Researcher: The target is a nuclear transport factor 2 family protein from an unclassified Rhodoblastus: MQSDDALHRLGAVDREMIEHRLRTIFERRAEGDIPGMLEYAAEDILYSTRGNWTLYPFVQTVRGKEAVRKILATVDVMYENFGSNIHELVIDGDRAALHRTSHLRNRGTGERIAIDVCDFARFRDGLIVEFAEYPDSAALMR

The starting nanobody, numbered sequentially along its chain, is: QVQLVESGGGLVQAEGSLRLSCLVSGDIFDVFYMGWYRQAPGKQREFVARIYDDGDTNYADSVRGRFTISKDNSKKTLYLQMGSLQPEDTAVYYCRLRSDYDYWGQGTQVTVSS

Backbone model:
Amino acid sequence: MQSDDALHRLGAVDREMIEHRLRTIFERRAEGDIPGMLEYAAEDILYSTRGNWTLYPFVQTVRGKEAVRKILATVDVMYENFGSNIHELVIDGDRAALHRTSHLRNRGTGERIAIDVCDFARFRDGLIVEFAEYPDSAALMR
Amino acid sequence: QVQLVESGGGLVQAEGSLRLSCLVSGDIFDVFYMGWYRQAPGKQREFVARIYDDGDTNYADSVRGRFTISKDNSKKTLYLQMGSLQPEDTAVYYCRLRSDYDYWGQGTQVTVSS
Repeated sequence: MQSDDALHRLGAVDREMIEHRLRTIFERRAEGDIPGMLEYAAEDILYSTRGNWTLYPFVQTVRGKEAVRKILATVDVMYENFGSNIHELVIDGDRAALHRTSHLRNRGTGERIAIDVCDFARFRDGLIVEFAEYPDSAALMR
Repeated sequence: QVQLVESGGGLVQAEGSLRLSCLVSGDIFDVFYMGWYRQAPGKQREFVARIYDDGDTNYADSVRGRFTISKDNSKKTLYLQMGSLQPEDTAVYYCRLRSDYDYWGQGTQVTVSS
């Protein structure tokens, strides 16, 4: 009974940590703080953006924190990012799934875009080791 | 010329409430979001709450469920309703308006006594 309470509290701490770090990443994105976002990324992180590559040119999979930094910097050349609001967050052990609205401005056209994105993340030792995002590719064509 | 003027700060007992206001003057076009930030003595400025132009909102974890951001476009005013205040909410609160330009108010002091 005492060991069950300790394990339950430990699981709750992991859940709170995962939620806090995910929300912090998107707040740092809203401030343009790419180094701060990557504080919670593992060196061997597997990062992917899924969708229709003919609609969104950043559909790709890369490995490594530095590769992720370069992608985020390249996206920032094309879009100004004002962060995301997480609408739903489901955490099961070391994995999370979330639905968020990302708020962007196309720097080339000046158009403001609010797009829905679904993501999957996996944590190991407090760091993100896998992150896959599934944005609404058609919304980015405007 | 766009200016942001905060008001509604003051001294309040723990578990109390305050409502902050931010009056926007000047012509404003293409507002992306407005928000509240705060800075406690000796700490970095931190995000509190944000409201996007489409009405979508977001909150820092430390204030979620206790604070409510809202706006009244006809009055050019942003609000922060703060409830269940605790001493750790003591800070200078700043209004921010993000458009093509990044505008900040001068801040208003909120002090929560135990």

Modeller: All structures and binding changes here are computed predictions of each variant's interface, not measurements.

Researcher: The first round is Y33→E + R50→L + R98→N. The binder's Y33 rests on target F82, its R50 forms a salt bridge with target E31, and its R98 pairs with target E80 while touching F82. Is that a gain or a loss?

Modeller: A large predicted loss, with no reliable pose. Removing positive charges and adding a negative one probably suits this acidic patch poorly.

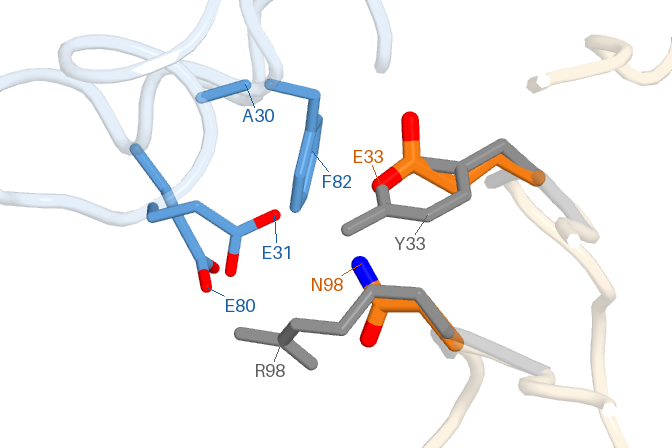
R98→N and Y33→E overlaid on the earlier pose near target E31, E80 and F82, with old side chains gray, new ones orange and the target blue. Each close-up shows one of several predicted models, with close polar atoms joined by dashes; the text goes by what most predictions agree on, which may be fewer bonds.

Researcher: Next is V31→D + Y33→W + Y52→I. In CDR1, V31's backbone hydrogen-bonds to target R112, and Y33 meets target F82. In CDR2, Y52 lies against target F82 and H103 and bonds to F82's backbone. Is binding lower or higher?

Modeller: Lower, by prediction, and the placement is uncertain. Isoleucine lacks tyrosine's ring and hydroxyl, and tryptophan may crowd the site, but the swaps can't be separated.

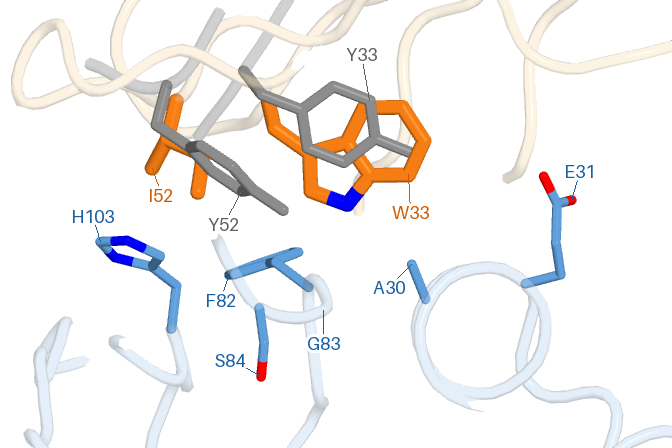
Y52→I and Y33→W near target F82, G83 and H103.

Researcher: F32→I + D56→N + S99→G: good idea or bad? F32 touches target F82, R105 and R112, D56 hydrogen-bonds to target N85 and H103, and CDR3's S99 has no stable partner.

Modeller: Good: predicted affinity rises, making this the incumbent. I32 keeps target F82 and R112, N56 rests on target N85, and G99's backbone bonds to target R105. The binder's Y52 and N58 also add contacts with N85. Glycine's flexibility may let CDR3 approach R105, though no swap is tested alone.

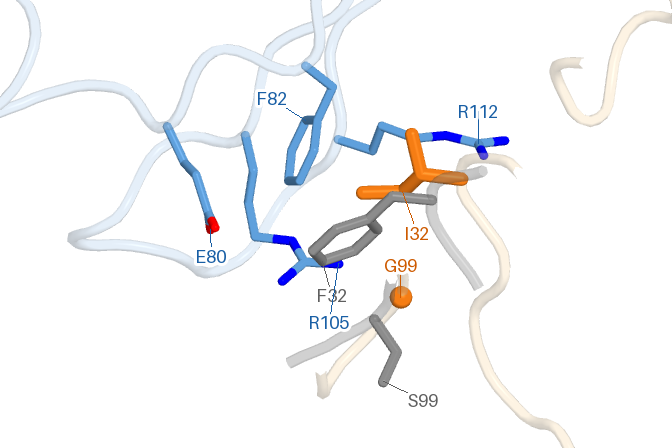
F32→I and S99→G near target F82, R105 and R112.

Researcher: Is Y33→V + N58→A a gain or a loss? Y33 sits on target F82, while CDR2's N58 hydrogen-bonds to target N85 and the backbone of S84.

Modeller: Seemingly a gain in the prediction, so both swaps carry forward. V33 still touches F82, and A58 nestles against N85. The binder's R50 trades target E31 for the S84 backbone, its Y52 adds a bond to the target G83 backbone, and its D30 pairs with target R112. Smaller side chains may let their neighbours settle against the target strand.

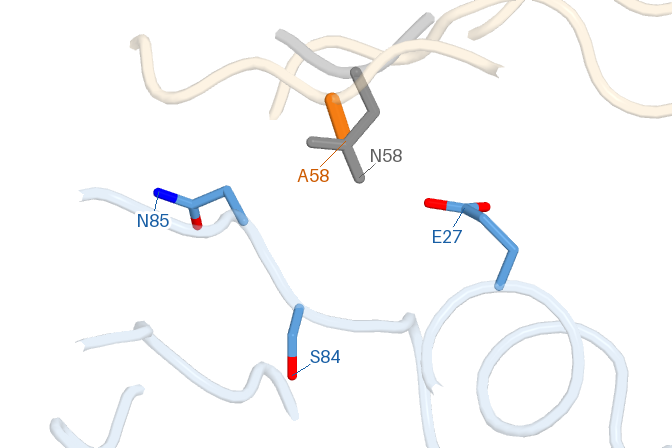
N58→A near target E27, S84 and N85.

Researcher: Does binding fall or rise with Y52→N + N56→V + Y59→T, all in CDR2? Y52 bonds to the target backbone from F82 to S84, N56 bonds to target N85, and Y59 grazes target E27.

Modeller: It is predicted to fall sharply, leaving no dependable pose. Asparagine may be too short to replace Y52, and valine's side chain cannot hydrogen-bond.

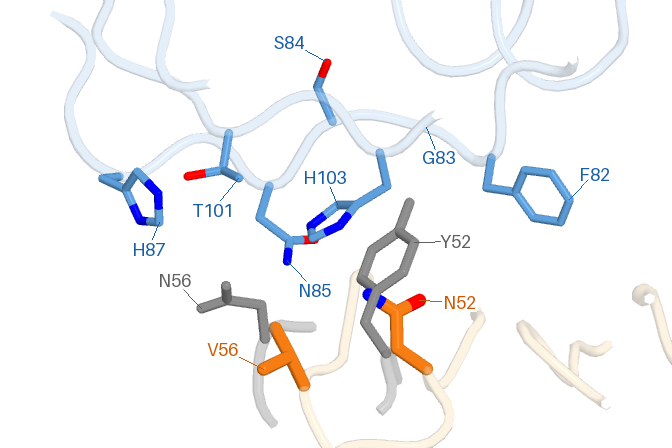
Y52→N and N56→V near target F82, S84, N85 and H103.

Researcher: Is Y59→T + Y101→G a good idea? Y59 only brushes target E27, and CDR3's Y101 makes no lasting contact.

Modeller: Yes, modelled affinity rises, and this becomes the incumbent. Neither new residue holds onto the target, and the binder's D100 loses its salt bridge to target R105, so the contacts don't explain the gain. It does suggest Y59→T was not the main trouble last round.

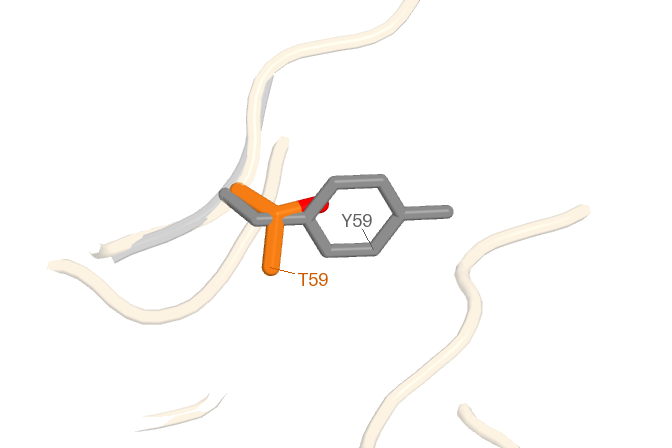
Y59→T, with no target residue close enough to draw.

Researcher: Gain or loss for Y52→F + A58→P? Besides its backbone bonds, Y52 touches target F82, N85 and H103. A58 lies against N85.

Modeller: A predicted loss. F52 still packs on F82 and H103, and P58 on N85, but the bonds from position 52 vanish. The binder's R50 also leaves the target S84 backbone for target E31. The missing hydroxyl is a plausible cause, though proline could also strain the backbone.

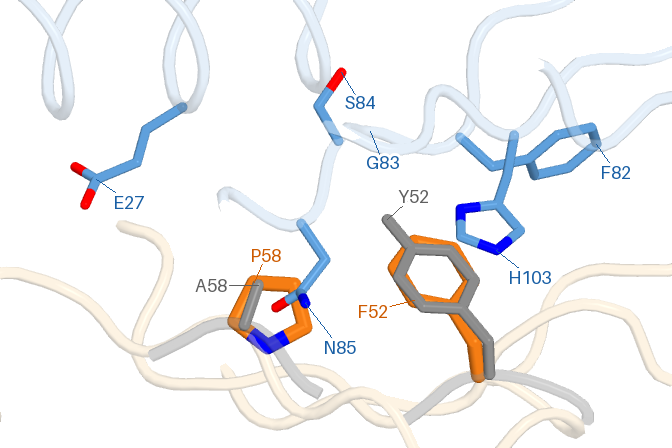
Y52→F and A58→P near target F82, G83, S84 and N85.

Researcher: Is binding lower or higher after V31→L + Y52→E? V31 holds target R112 through its backbone, and Y52 lies along target F82 to N85.

Modeller: Much lower in the prediction, with no clear placement. Leucine could in principle keep a backbone bond, so I suspect the glutamate, which offers a charge where a ring packed and cannot donate to backbone carbonyls.

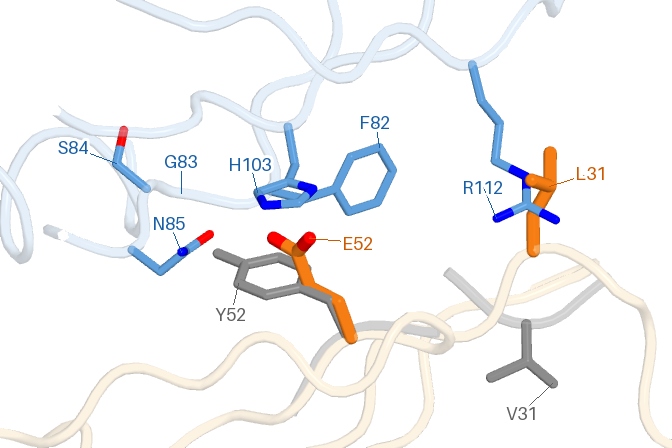
Y52→E and V31→L overlaid on the earlier pose near target F82, H103 and R112.

Researcher: D30→N + Y52→R + R98→L: good or bad? D30 pairs with target R112, and Y52 grips the F82 strand. R98 pairs with target E80, bonds to the target N81 backbone and covers F82.

Modeller: Bad; predicted binding drops steeply and the nanobody adopts a different pose. N30 skims target V77, L98 lands on target P57 and M78, and R52 finds no steady partner. Losing the charge pairs and the tyrosine together probably leaves too little to hold the original pose.

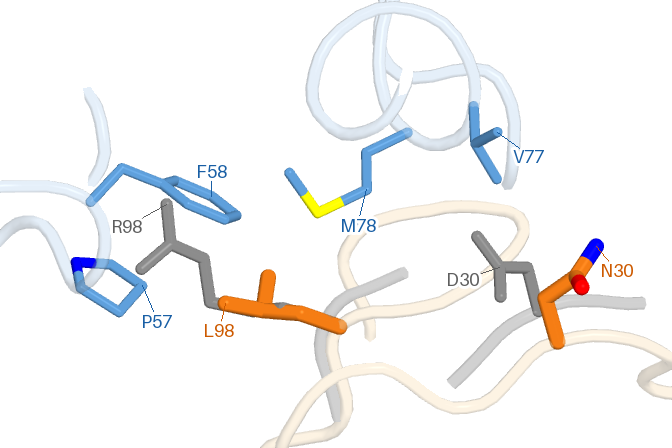
R98→L and D30→N near target P57, V77 and M78, with the old binder overlaid on the new pose.

Researcher: Would D30→L + Y52→P be a gain or a loss? Again, D30 pairs with target R112 and Y52 bonds along the target strand.

Modeller: A large computed loss, and no pose is convincing. Leucine cannot form a salt bridge, while proline offers no hydrogen-bond donor and may distort CDR2.

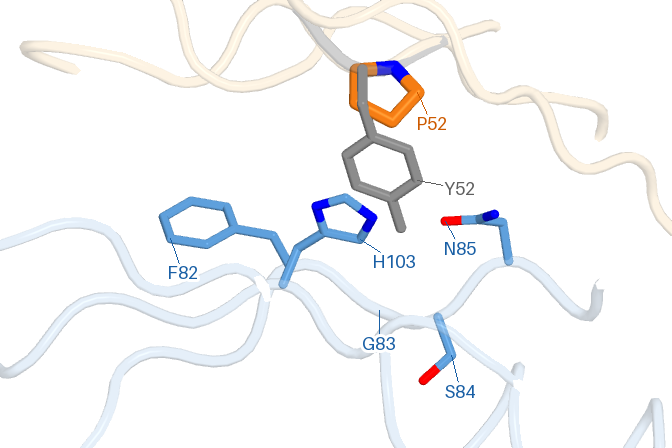
Y52→P overlaid on the earlier pose near target F82, S84 and H103.

Researcher: Lower or higher with Y52→K + G99→V? Y52 spans target F82 and H103, and G99's backbone bonds to target R105.

Modeller: Far lower, as modelled, without a trustworthy pose. Lysine can donate hydrogen bonds but has no flat packing face, and valine may restrict a backbone shape that glycine allows.

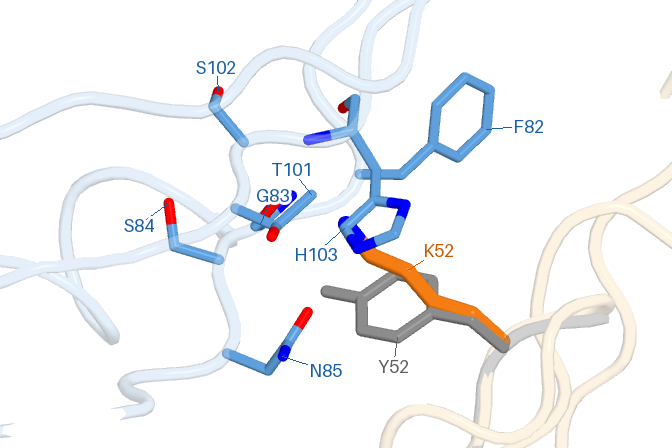
Y52→K overlaid on the earlier pose near target F82, S84 and H103.

Researcher: Is R50→M + G99→Y a good idea? R50 now pairs with target E27 and bonds to the target S84 backbone, while G99 holds target R105.

Modeller: No, expected binding drops heavily and the pose is unresolved. Methionine has length but lacks arginine's charge and donors, and tyrosine may crowd CDR3. Either could be responsible.

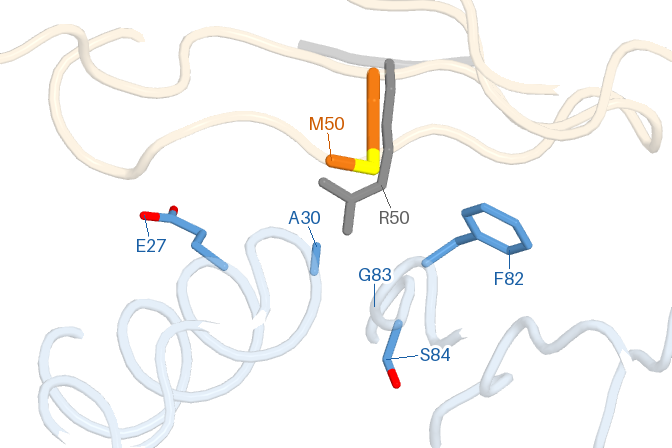
R50→M near target E27, A30 and S84.

Researcher: Gain or loss for D53→N + R98→F? CDR2's D53 forms a salt bridge with target R112, and R98 engages target E80, N81 and F82.

Modeller: Seemingly a large loss, with no firm predicted pose. Both swaps erase a charge that complements the target. Phenylalanine might pack on F82, but it cannot replace arginine's polar contacts.

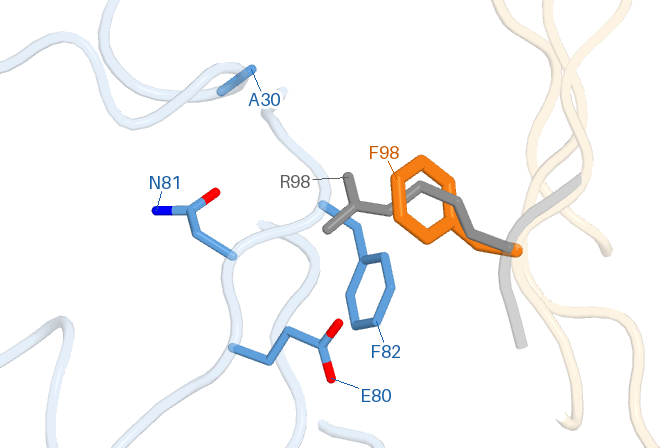
R98→F overlaid on the earlier pose near target E80, N81 and F82.

Researcher: Does I32→L + Y52→F lower or raise binding? I32 touches target F82, R105 and R112, and Y52 both packs and bonds along the strand.

Modeller: It lowers predicted binding. L32 keeps the same partners, whereas F52 packs without hydrogen-bonding. The binder's R50 again swings from target S84 to E31, and its A58 leaves target N85. The repeated pattern points toward the lost hydroxyl.

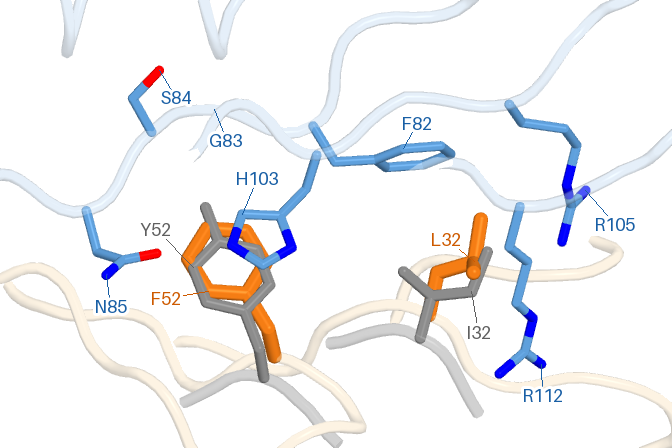
Y52→F and I32→L near target F82, H103, R105 and R112.

Researcher: I32→V + A58→N: good or bad? I32 lies among target F82, R105 and R112, and A58 rests on target N85.

Modeller: Bad; modelled binding drops. V32 loses R105. N58 regains its bonds to target S84 and N85, but the binder's R50 loses the S84 backbone, and its Y52 loses target G83 and S84. Asparagine may compete with its neighbours for the strand, so an added bond need not be a net gain.

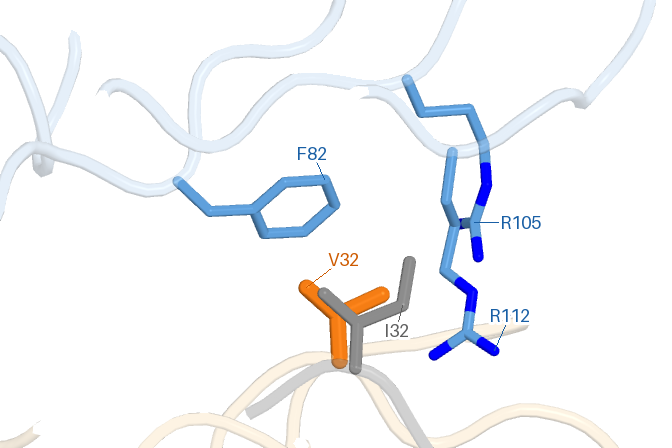
I32→V near target F82, R105 and R112.

Researcher: Is T57→I + D100→G a gain or a loss? CDR2's T57 only skims target N85, and CDR3's D100 hardly reaches target R105.

Modeller: A predicted gain, giving a new incumbent. Both positions stay peripheral. The binder's N56 gains a hydrogen bond to N85 and its R98 gains one to the target A30 backbone, while its V31 lets go of target R112. Any benefit is probably indirect, through loop shape.

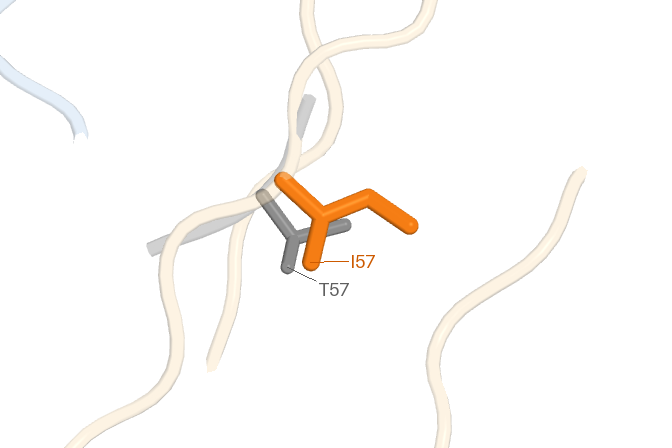
T57→I, with no target residue close enough to draw.

Researcher: Is binding lower or higher after Y52→F + I57→T + T59→Y? Y52 bonds to the target backbone at F82 and S84, I57 grazes target N85, and T59 has no regular partner.

Modeller: Far lower, by prediction. F52 packs but makes no hydrogen bonds, while T57 and Y59 only brush the target. The binder's R50 loses its bond to target S84, and its N56 its bond to target N85. Undoing earlier swaps may compound the loss of the hydroxyl.

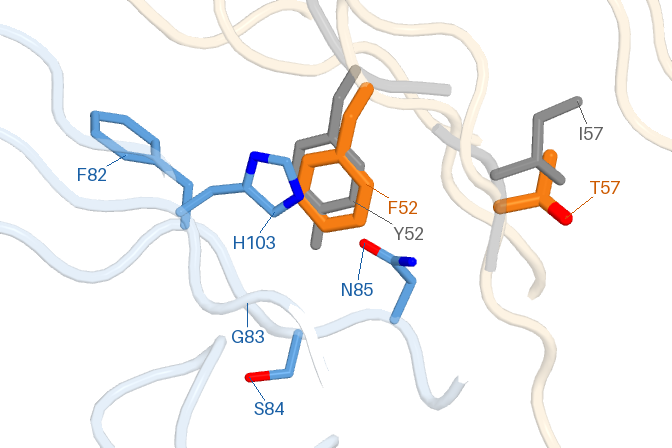
Y52→F and I57→T near target F82, S84, N85 and H103.

Researcher: Which design comes out best overall?

Modeller: The incumbent carrying F32→I + Y33→V + D56→N + T57→I + N58→A + Y59→T + S99→G + D100→G + Y101→G. It is predicted to bind far better than the start, with a confidently modelled interface: QVQLVESGGGLVQAEGSLRLSCLVSGDIFDVIVMGWYRQAPGKQREFVARIYDDGNIATADSVRGRFTISKDNSKKTLYLQMGSLQPEDTAVYYCRLRGGGDYWGQGTQVTVSS

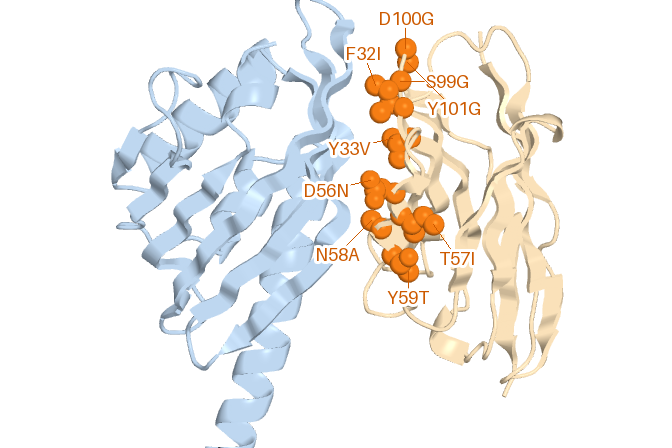
The final complex, with the target pale blue, the binder pale orange and side chains that differ from the start as orange spheres.

Researcher: What does this target want from a binder?

Modeller: The predictions favor tyrosine at binder position 52, packing on target F82 and H103 while bonding to the exposed strand backbone. Every variant replacing it fares worse, although each carries other swaps too. Around it, they favor compact hydrophobic I32 and V33 on target F82, with N56 and a small A58 beside target N85.

They also favor matched charges. The binder's R50 and R96 meet the target's helical E27 and E31, and its D30 and D53 meet target R105 and R112. Its R98 covers target F82 and bonds to nearby backbone, while a flexible G99 reaches target R105. In the framework, Y37, F47 and D61 contact target E31, E27 and R23 respectively, though no round tests them.

The predictions argue against neutralizing R50, R98, D30 or D53, putting bulk at position 99, and giving up Y52's ring or hydroxyl.